The target is an ankyrin repeat protein from Moumouvirus.

Target sequence: MNKLFGYVNHRSNNGMTSLMLACKLSKHDNRIGMVNTLLNNHADPFLTNNDGKTALDLAREGDNEKTCELLEFYQNSLYEGDPSLPKKLVEDIFGKEFDS

Starting minibinder: MDKKKVIKKAKELKKLAKKAKEKDIEEMGKIVGEISELLDEAEELTMTIKEAKFAMLQFEIALRFEDFEEHKDFAKQLAEPLEDLIEELEEQL

In silico complex, binder last:
Amino acid sequence: MNKLFGYVNHRSNNGMTSLMLACKLSKHDNRIGMVNTLLNNHADPFLTNNDGKTALDLAREGDNEKTCELLEFYQNSLYEGDPSLPKKLVEDIFGKEFDS
Amino acid sequence: MDKKKVIKKAKELKKLAKKAKEKDIEEMGKIVGEISELLDEAEELTMTIKEAKFAMLQFEIALRFEDFEEHKDFAKQLAEPLEDLIEELEEQL
Repeated sequence: MNKLFGYVNHRSNNGMTSLMLACKLSKHDNRIGMVNTLLNNHADPFLTNNDGKTALDLAREGDNEKTCELLEFYQNSLYEGDPSLPKKLVEDIFGKEFDS
Repeated sequence: MDKKKVIKKAKELKKLAKKAKEKDIEEMGKIVGEISELLDEAEELTMTIKEAKFAMLQFEIALRFEDFEEHKDFAKQLAEPLEDLIEELEEQL
């Protein structure tokens, strides 16, 4: 049993996962690196908080264009069924910083 | 990796995490940073170490916001992975 998947998608009392919080980080934080790290560790981008908003919805509410693009590529790759394509494409487009 | 130092700091952080008092949140963030640096020197990245590092990452993300309820929620999530980390490292001494 892999406890890591439980920790990754933990929802606070406000319904917030770490992925959702990372999408709300300022541009001066390593938000794209943190979002990418969470996604690569099986954070579920389709979960909704208590307001019914996903991580992508939260990224769109902020000034988070690069984070939106990362999430859109990741979600489209899951829809197409090729989990390797969005990781490689994201690395090519957004650079090499995947952790802090 | 200095296992004794990690154990000492993890025990301190676990004690604070179980209470999760607002006055201690900043200190917890400092200890998380110290443990994370020590764990980066690990020769083997066990599942126990991965779980502790990830719980600490989630807490660090929450700290970037001015919401104590989020701080408290993610702080309390630290206790179990830290206990597991302490037990694993103590077995290796």

All structures and outcomes here come from computation, and none has been measured in the lab.

## Variant 1

The first mutations to the binder are L57->Q + D73->K + E80->M. L57, on helix 3, grazes target T37. On helix 4, D73 hydrogen-bonds to target H10 and the N13 backbone, and E80 forms a salt bridge with target K3.

Here the mutations sharply lower predicted binding, and the starting design remains the current lead. No reliable complex emerges. Losing two acidic contacts could be responsible, but simultaneous changes cannot be judged separately.

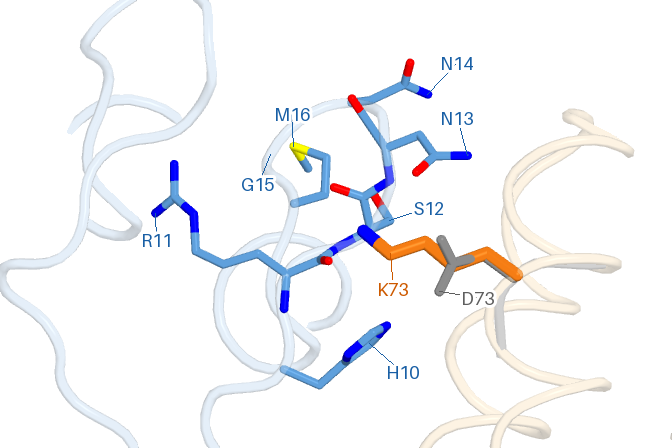
D73->K, overlaid on the earlier pose near target H10, S12 and N13, with the old side chain gray, the new one orange and target residues blue. Here and below, any dashes link polar atoms that lie close in one sampled model; a bond that most other predictions lack is treated as absent in the text.

## Variant 2

Next comes F54->L + H71->Q + Q77->N. F54, on helix 3, lies against target L4, V8, L38 and N41. On helix 4, Q77 touches target H10, while H71 has no stable partner.

With these mutations, predicted binding comes out stronger, and this becomes the current lead. L54 gives up target L38, which binder L57 picks up, and N77 only brushes target Y7 and H10. A smaller residue at 54 may let helix 3 settle better, though any of the three could contribute.

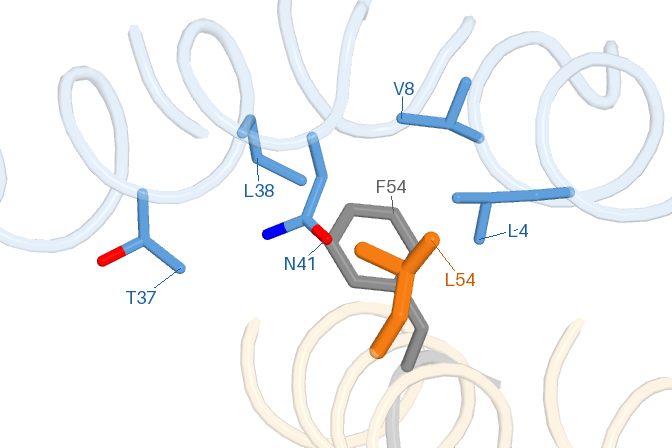
F54->L beside target L4, V8, L38 and N41.

## Variant 3

This variant makes K50->W + L57->K + R64->D, all on helix 3. K50 has no lasting target contact, L57 rests on target M34, T37 and L38, and R64 touches target L25 and pairs with D29.

Swap these in and the design ends up a far weaker predicted binder, with no dependable pose. Plausibly, lysine brings charge into a greasy patch while aspartate repels target D29.

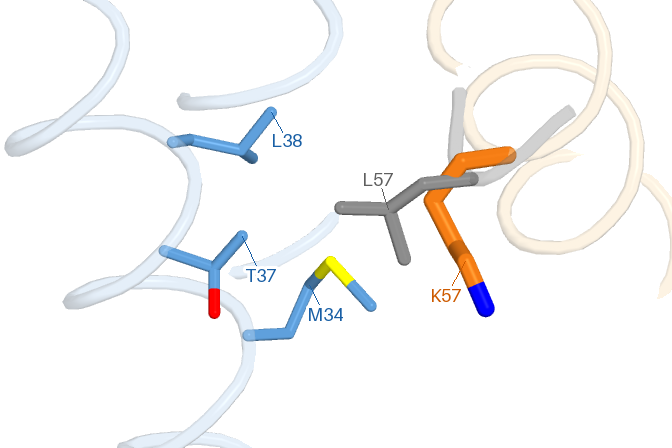
L57->K near target M34, T37 and L38.

## Variant 4

L54->F + L57->S + I61->L alters three hydrophobic residues on helix 3. L54 contacts target L4, V8 and N41; L57 contacts M34, T37 and L38; I61 contacts L21, A22, M34 and L38.

Predicted binding heads steeply downward, and the complex cannot be modelled convincingly. The starting design accommodated F54, so suspicion falls more on the small, polar serine or the altered branching at 61.

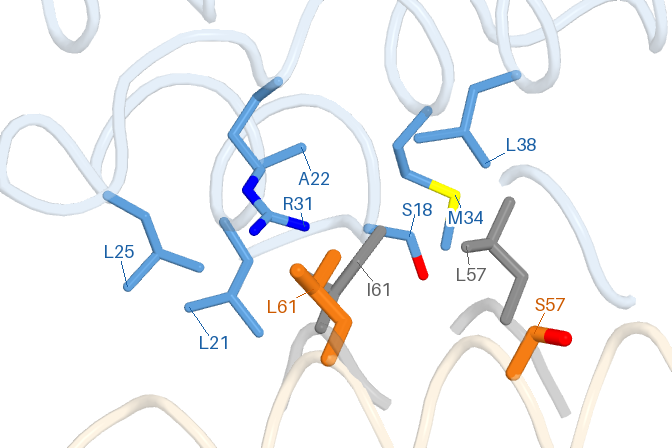
I61->L and L57->S near target L21, A22, M34 and L38.

## Variant 5

K50->I replaces a helix 3 lysine that makes no consistent target contact.

This variant's affinity is estimated to be lower than the current lead's. I50 just reaches target N41, and binder M47 gains contact with target L4. These additions do not explain the decline.

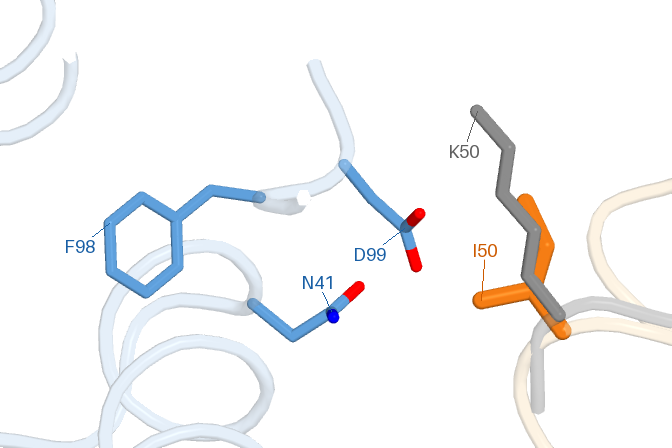
K50->I with target N41, F98 and D99.

## Variant 6

I61->Y changes the residue nestled among target L21, A22, M34 and L38.

Here the mutation greatly lowers predicted binding and leaves no trustworthy pose. This time a single change is responsible. The hydrophobic pocket probably lacks room for an aromatic ring and its polar hydroxyl.

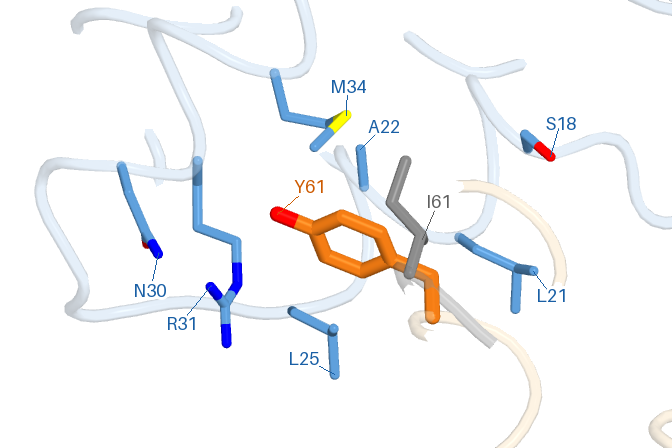
I61->Y among target L21, A22, L25 and M34.

## Variant 7

E51->A + L54->D + Q58->M runs along helix 3. E51 leans on target Y7, and L54 on L4, V8 and N41. Q58 hydrogen-bonds to target S18 and the backbone of Y7 and V8.

With this trio, predicted binding comes out much weaker than for the current lead, without a credible complex. Methionine cannot reproduce glutamine's hydrogen bonds, and burying aspartate is usually costly. Either could account for the loss.

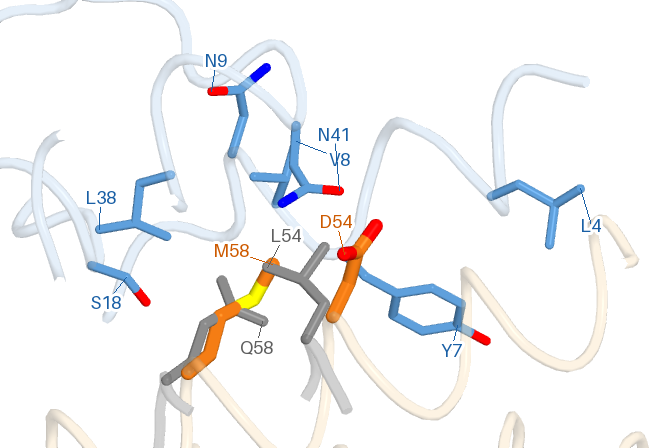
Q58->M and L54->D near target L4, Y7, V8 and S18.

## Variant 8

F65->H changes a helix 3 ring that lies against target L21, K24 and L25.

Swap in histidine and the design is expected to bind much like the current lead, which stays. H65 keeps those partners and adds a hydrogen bond to the target L21 backbone, while binder M47 touches target L4. The new bond may merely repay the cost of shielding a polar ring from water.

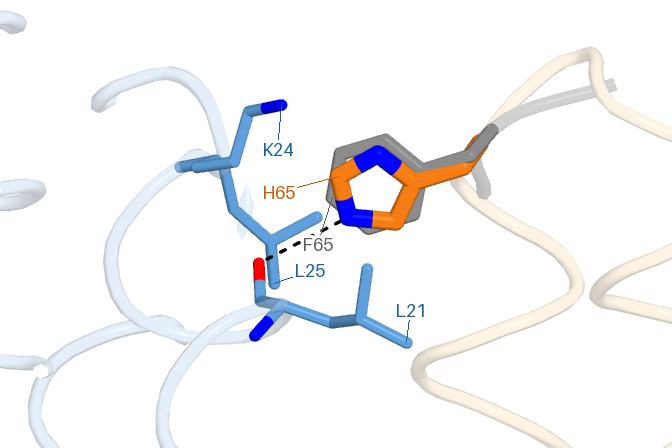
F65->H beside target L21, K24 and L25.

## Variant 9

F65->M puts a flexible chain in place of the same ring, next to target L21, K24 and L25.

Predicted binding shows no clear movement. M65 keeps L21 and L25 but loses K24. Elsewhere, binder N77 gains target H10 and binder L54 loses target L4. A ring seems unnecessary at 65.

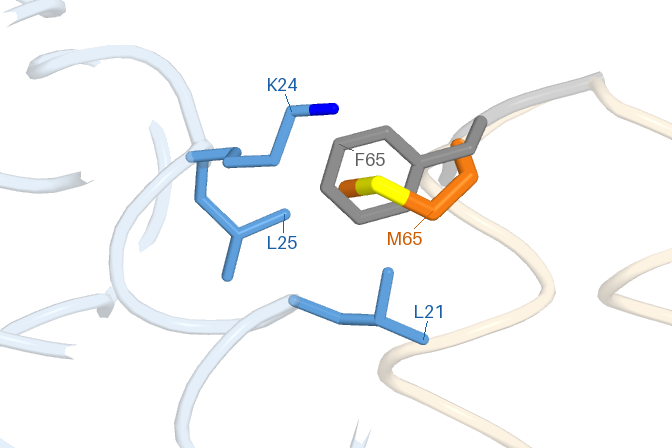
F65->M beside target L21, K24 and L25.

## Variant 10

F65->A trims the side chain facing target L21, K24 and L25 to a methyl group.

This variant's affinity is estimated to be higher, making it the current lead. A65 only skims L21 and L25. Binder M47 and N77 gain target L4 and H10 respectively, while binder D73 loses its bond to the target N13 backbone. The contacts offer no clear explanation. Since three larger residues perform alike, reduced crowding or alanine's preference for helices may be what helps.

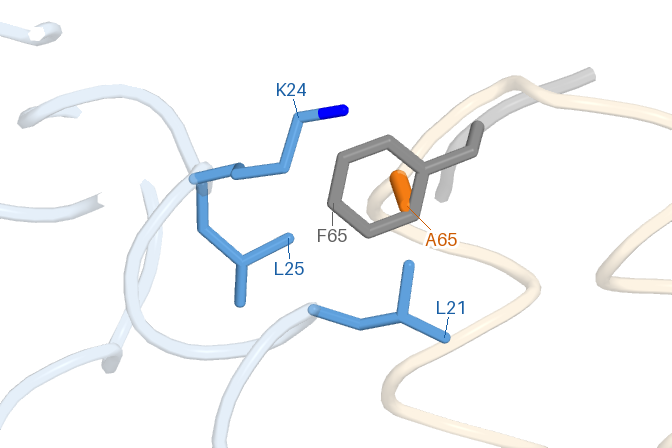
F65->A beside target L21, K24 and L25.

## Variant 11

K76->Q removes a charge from a helix 4 position with no regular target partner.

Here the mutation keeps predicted binding steady and is not retained. Q76 also stays clear of the target, which probably explains the indifference.

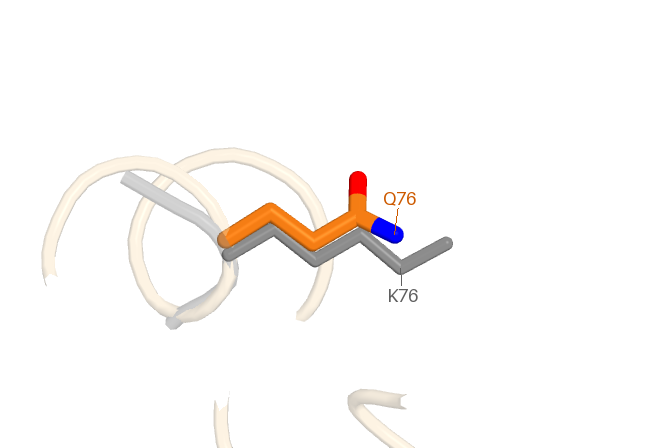
K76->Q, with no target residue close enough to draw.

## Variant 12

In L57->N + R64->Y + D73->Q, all three original residues touch the target. L57 meets M34, T37 and L38. R64 lies along L25 and M34 and pairs with D29. D73 hydrogen-bonds to H10 and touches S12.

With these changes, predicted binding comes out far weaker, and no pose is reliable. Every polar replacement of L57 has accompanied such a collapse. That suggests the site needs a hydrophobic residue, although it has never been changed alone.

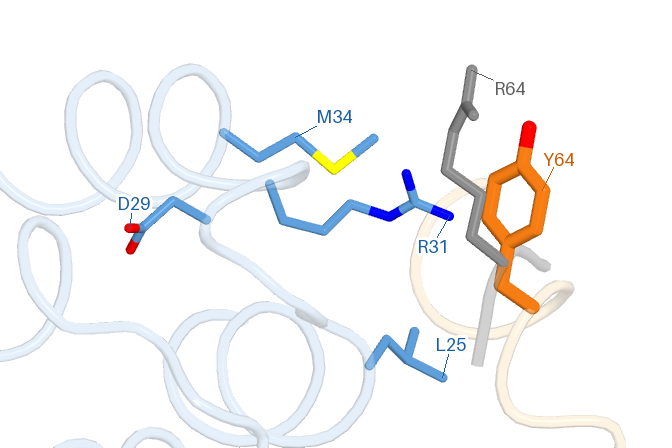
R64->Y near target L25, D29 and M34.

## Variant 13

E80->F replaces the helix 4 glutamate that forms a salt bridge with target K3.

Swap in phenylalanine and predicted binding ends up about level with the current lead, which is kept. F80 contacts target Y7 instead. Aromatic packing may offset the lost bridge, or the bridge may contribute little.

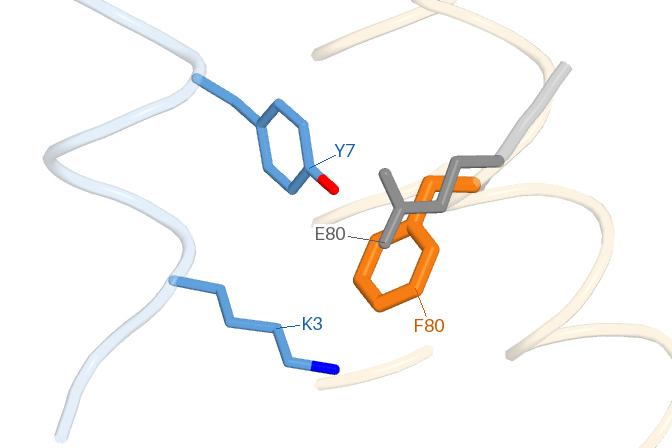
E80->F near target K3 and Y7.

## Variant 14

S36->D adds a charge on helix 2, where serine makes no persistent target contact.

Predicted binding moves neither up nor down appreciably, so serine stays. D36 finds no steady partner either, consistent with a position outside the interface.

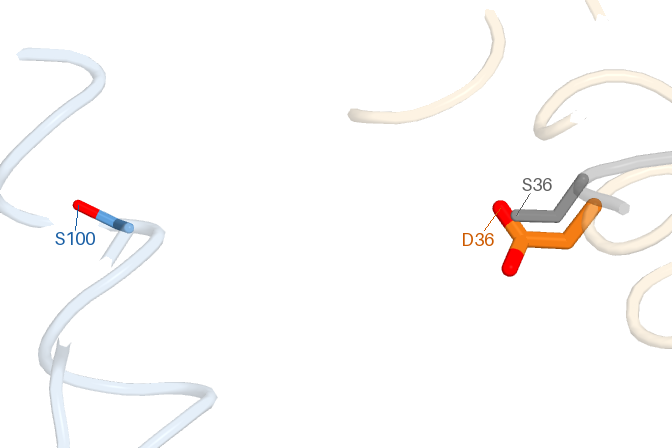
S36->D near target S100.

## Variant 15

A55->V enlarges a helix 3 alanine that has no stable contact with the target.

This variant's affinity is estimated to be much higher, and it becomes the current lead. V55 now presses against target Y7, while binder M47 loses target L4. Valine's two extra methyl groups probably fill a gap beside the tyrosine ring, burying more hydrophobic surface.

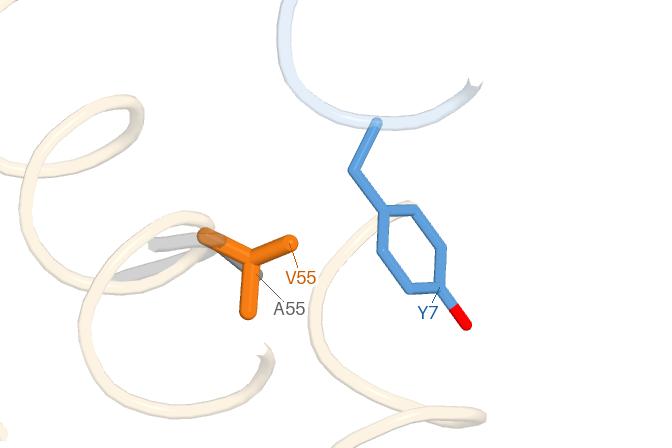
A55->V beside target Y7.

## Variant 16

F74->S removes a helix 4 ring that rests on target H10, S18 and L21.

Here the mutation leaves predicted binding roughly steady and is not adopted. S74 has no lasting target contact, but binder E60 reaches target M34 and binder N77 hydrogen-bonds to target H10. These may compensate, or the ring may matter less than its contacts suggest.

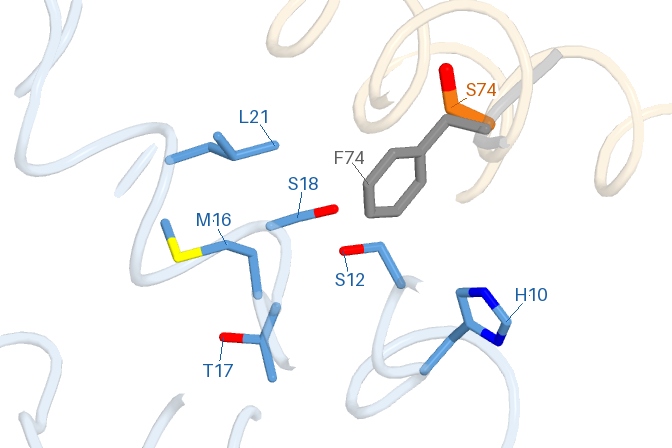
F74->S near target H10, S18 and L21.

## Variant 17

R64->K keeps the positive charge where arginine contacts target L25 and M34 and forms a salt bridge with D29.

With lysine, predicted binding comes out about equal to the current lead, so arginine stays. K64 touches all three residues without forming the bridge. A long, positive side chain appears to be enough.

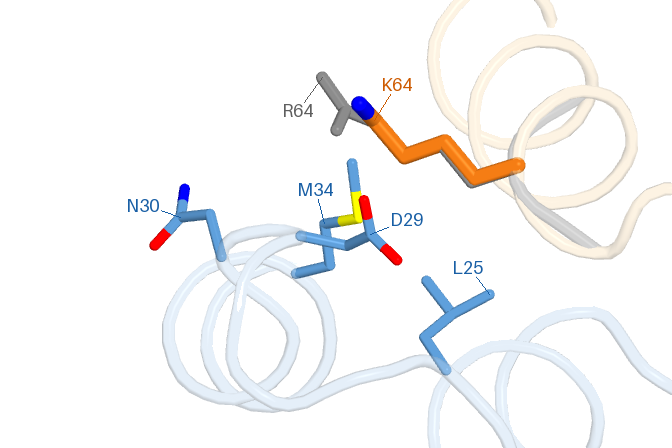
R64->K near target L25, D29 and M34.

## Variant 18

E70->P changes a helix 4 glutamate that hydrogen-bonds to target S12 and N14 and touches M16 and L21.

Swap in proline and the design ends up a weaker predicted binder. P70 only brushes S12, N14 and L21. Binder E69 forms new hydrogen bonds to target N13, but these apparently cannot make up for the lost ones. Proline may also constrain the backbone unfavorably.

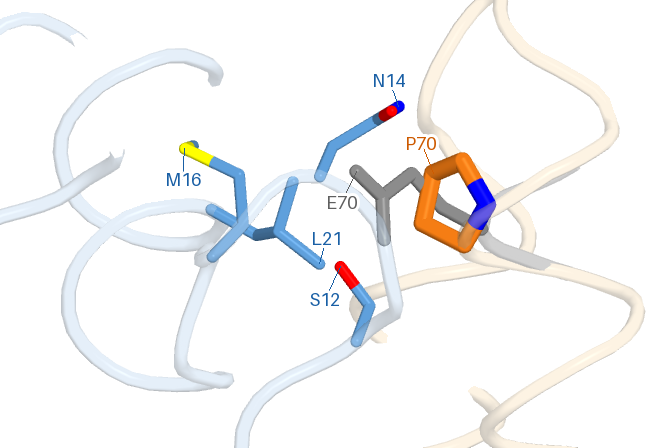
E70->P near target S12, N14, M16 and L21.

## Variant 19

L54->I moves the branch point of the leucine contacting target L4, Y7, V8 and N41.

Predicted binding shows no clear shift, and leucine is kept. I54 loses Y7 but holds the others, while binder M47 and E51 gain target L4. Either medium-sized aliphatic residue seems to fit.

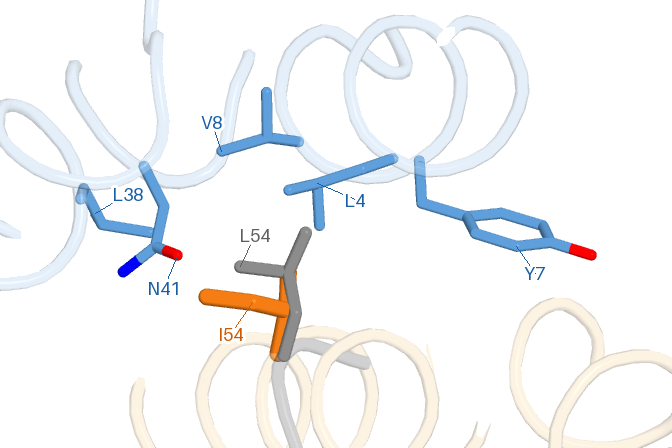
L54->I among target L4, Y7, V8 and N41.

## The overall lead

Variant 15 is the best design, carrying F54->L + A55->V + F65->A + H71->Q + Q77->N. It has a confidently modelled interface and is predicted to bind far better than the start.

Final sequence: MDKKKVIKKAKELKKLAKKAKEKDIEEMGKIVGEISELLDEAEELTMTIKEAKLVMLQFEIALRAEDFEEQKDFAKNLAEPLEDLIEELEEQL

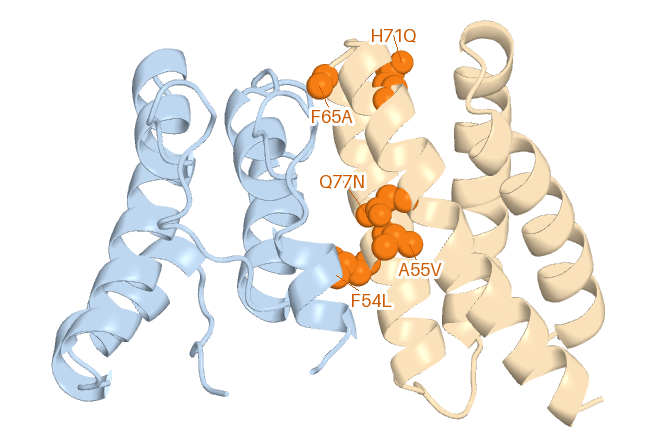
The final complex, with the target pale blue, the binder pale orange and side chains that differ from the start as orange spheres.

## What the target wants

The predictions favor closely fitting aliphatic side chains on binder helix 3: leucine or isoleucine at 54 against target L4 and V8, valine at 55 against Y7, and isoleucine at 61 in the pocket of L21, A22, M34 and L38. Alanine does best at 65, and arginine or lysine suits 64, near target D29. L57 and the hydrogen-bonding Q58 look worth keeping, though both were changed only in combinations.

On helix 4, the predictions favor glutamate at 70, bonding to target S12 and N14. D73, bonded to target H10, may also matter but was never tested alone. Positions 74 and 80 tolerated very different side chains.

The clearest things to avoid are tyrosine at 61, proline at 70 and isoleucine at 50. With less certainty, the predictions also discourage polar or charged residues at 54 and 57, and a negative charge at 64.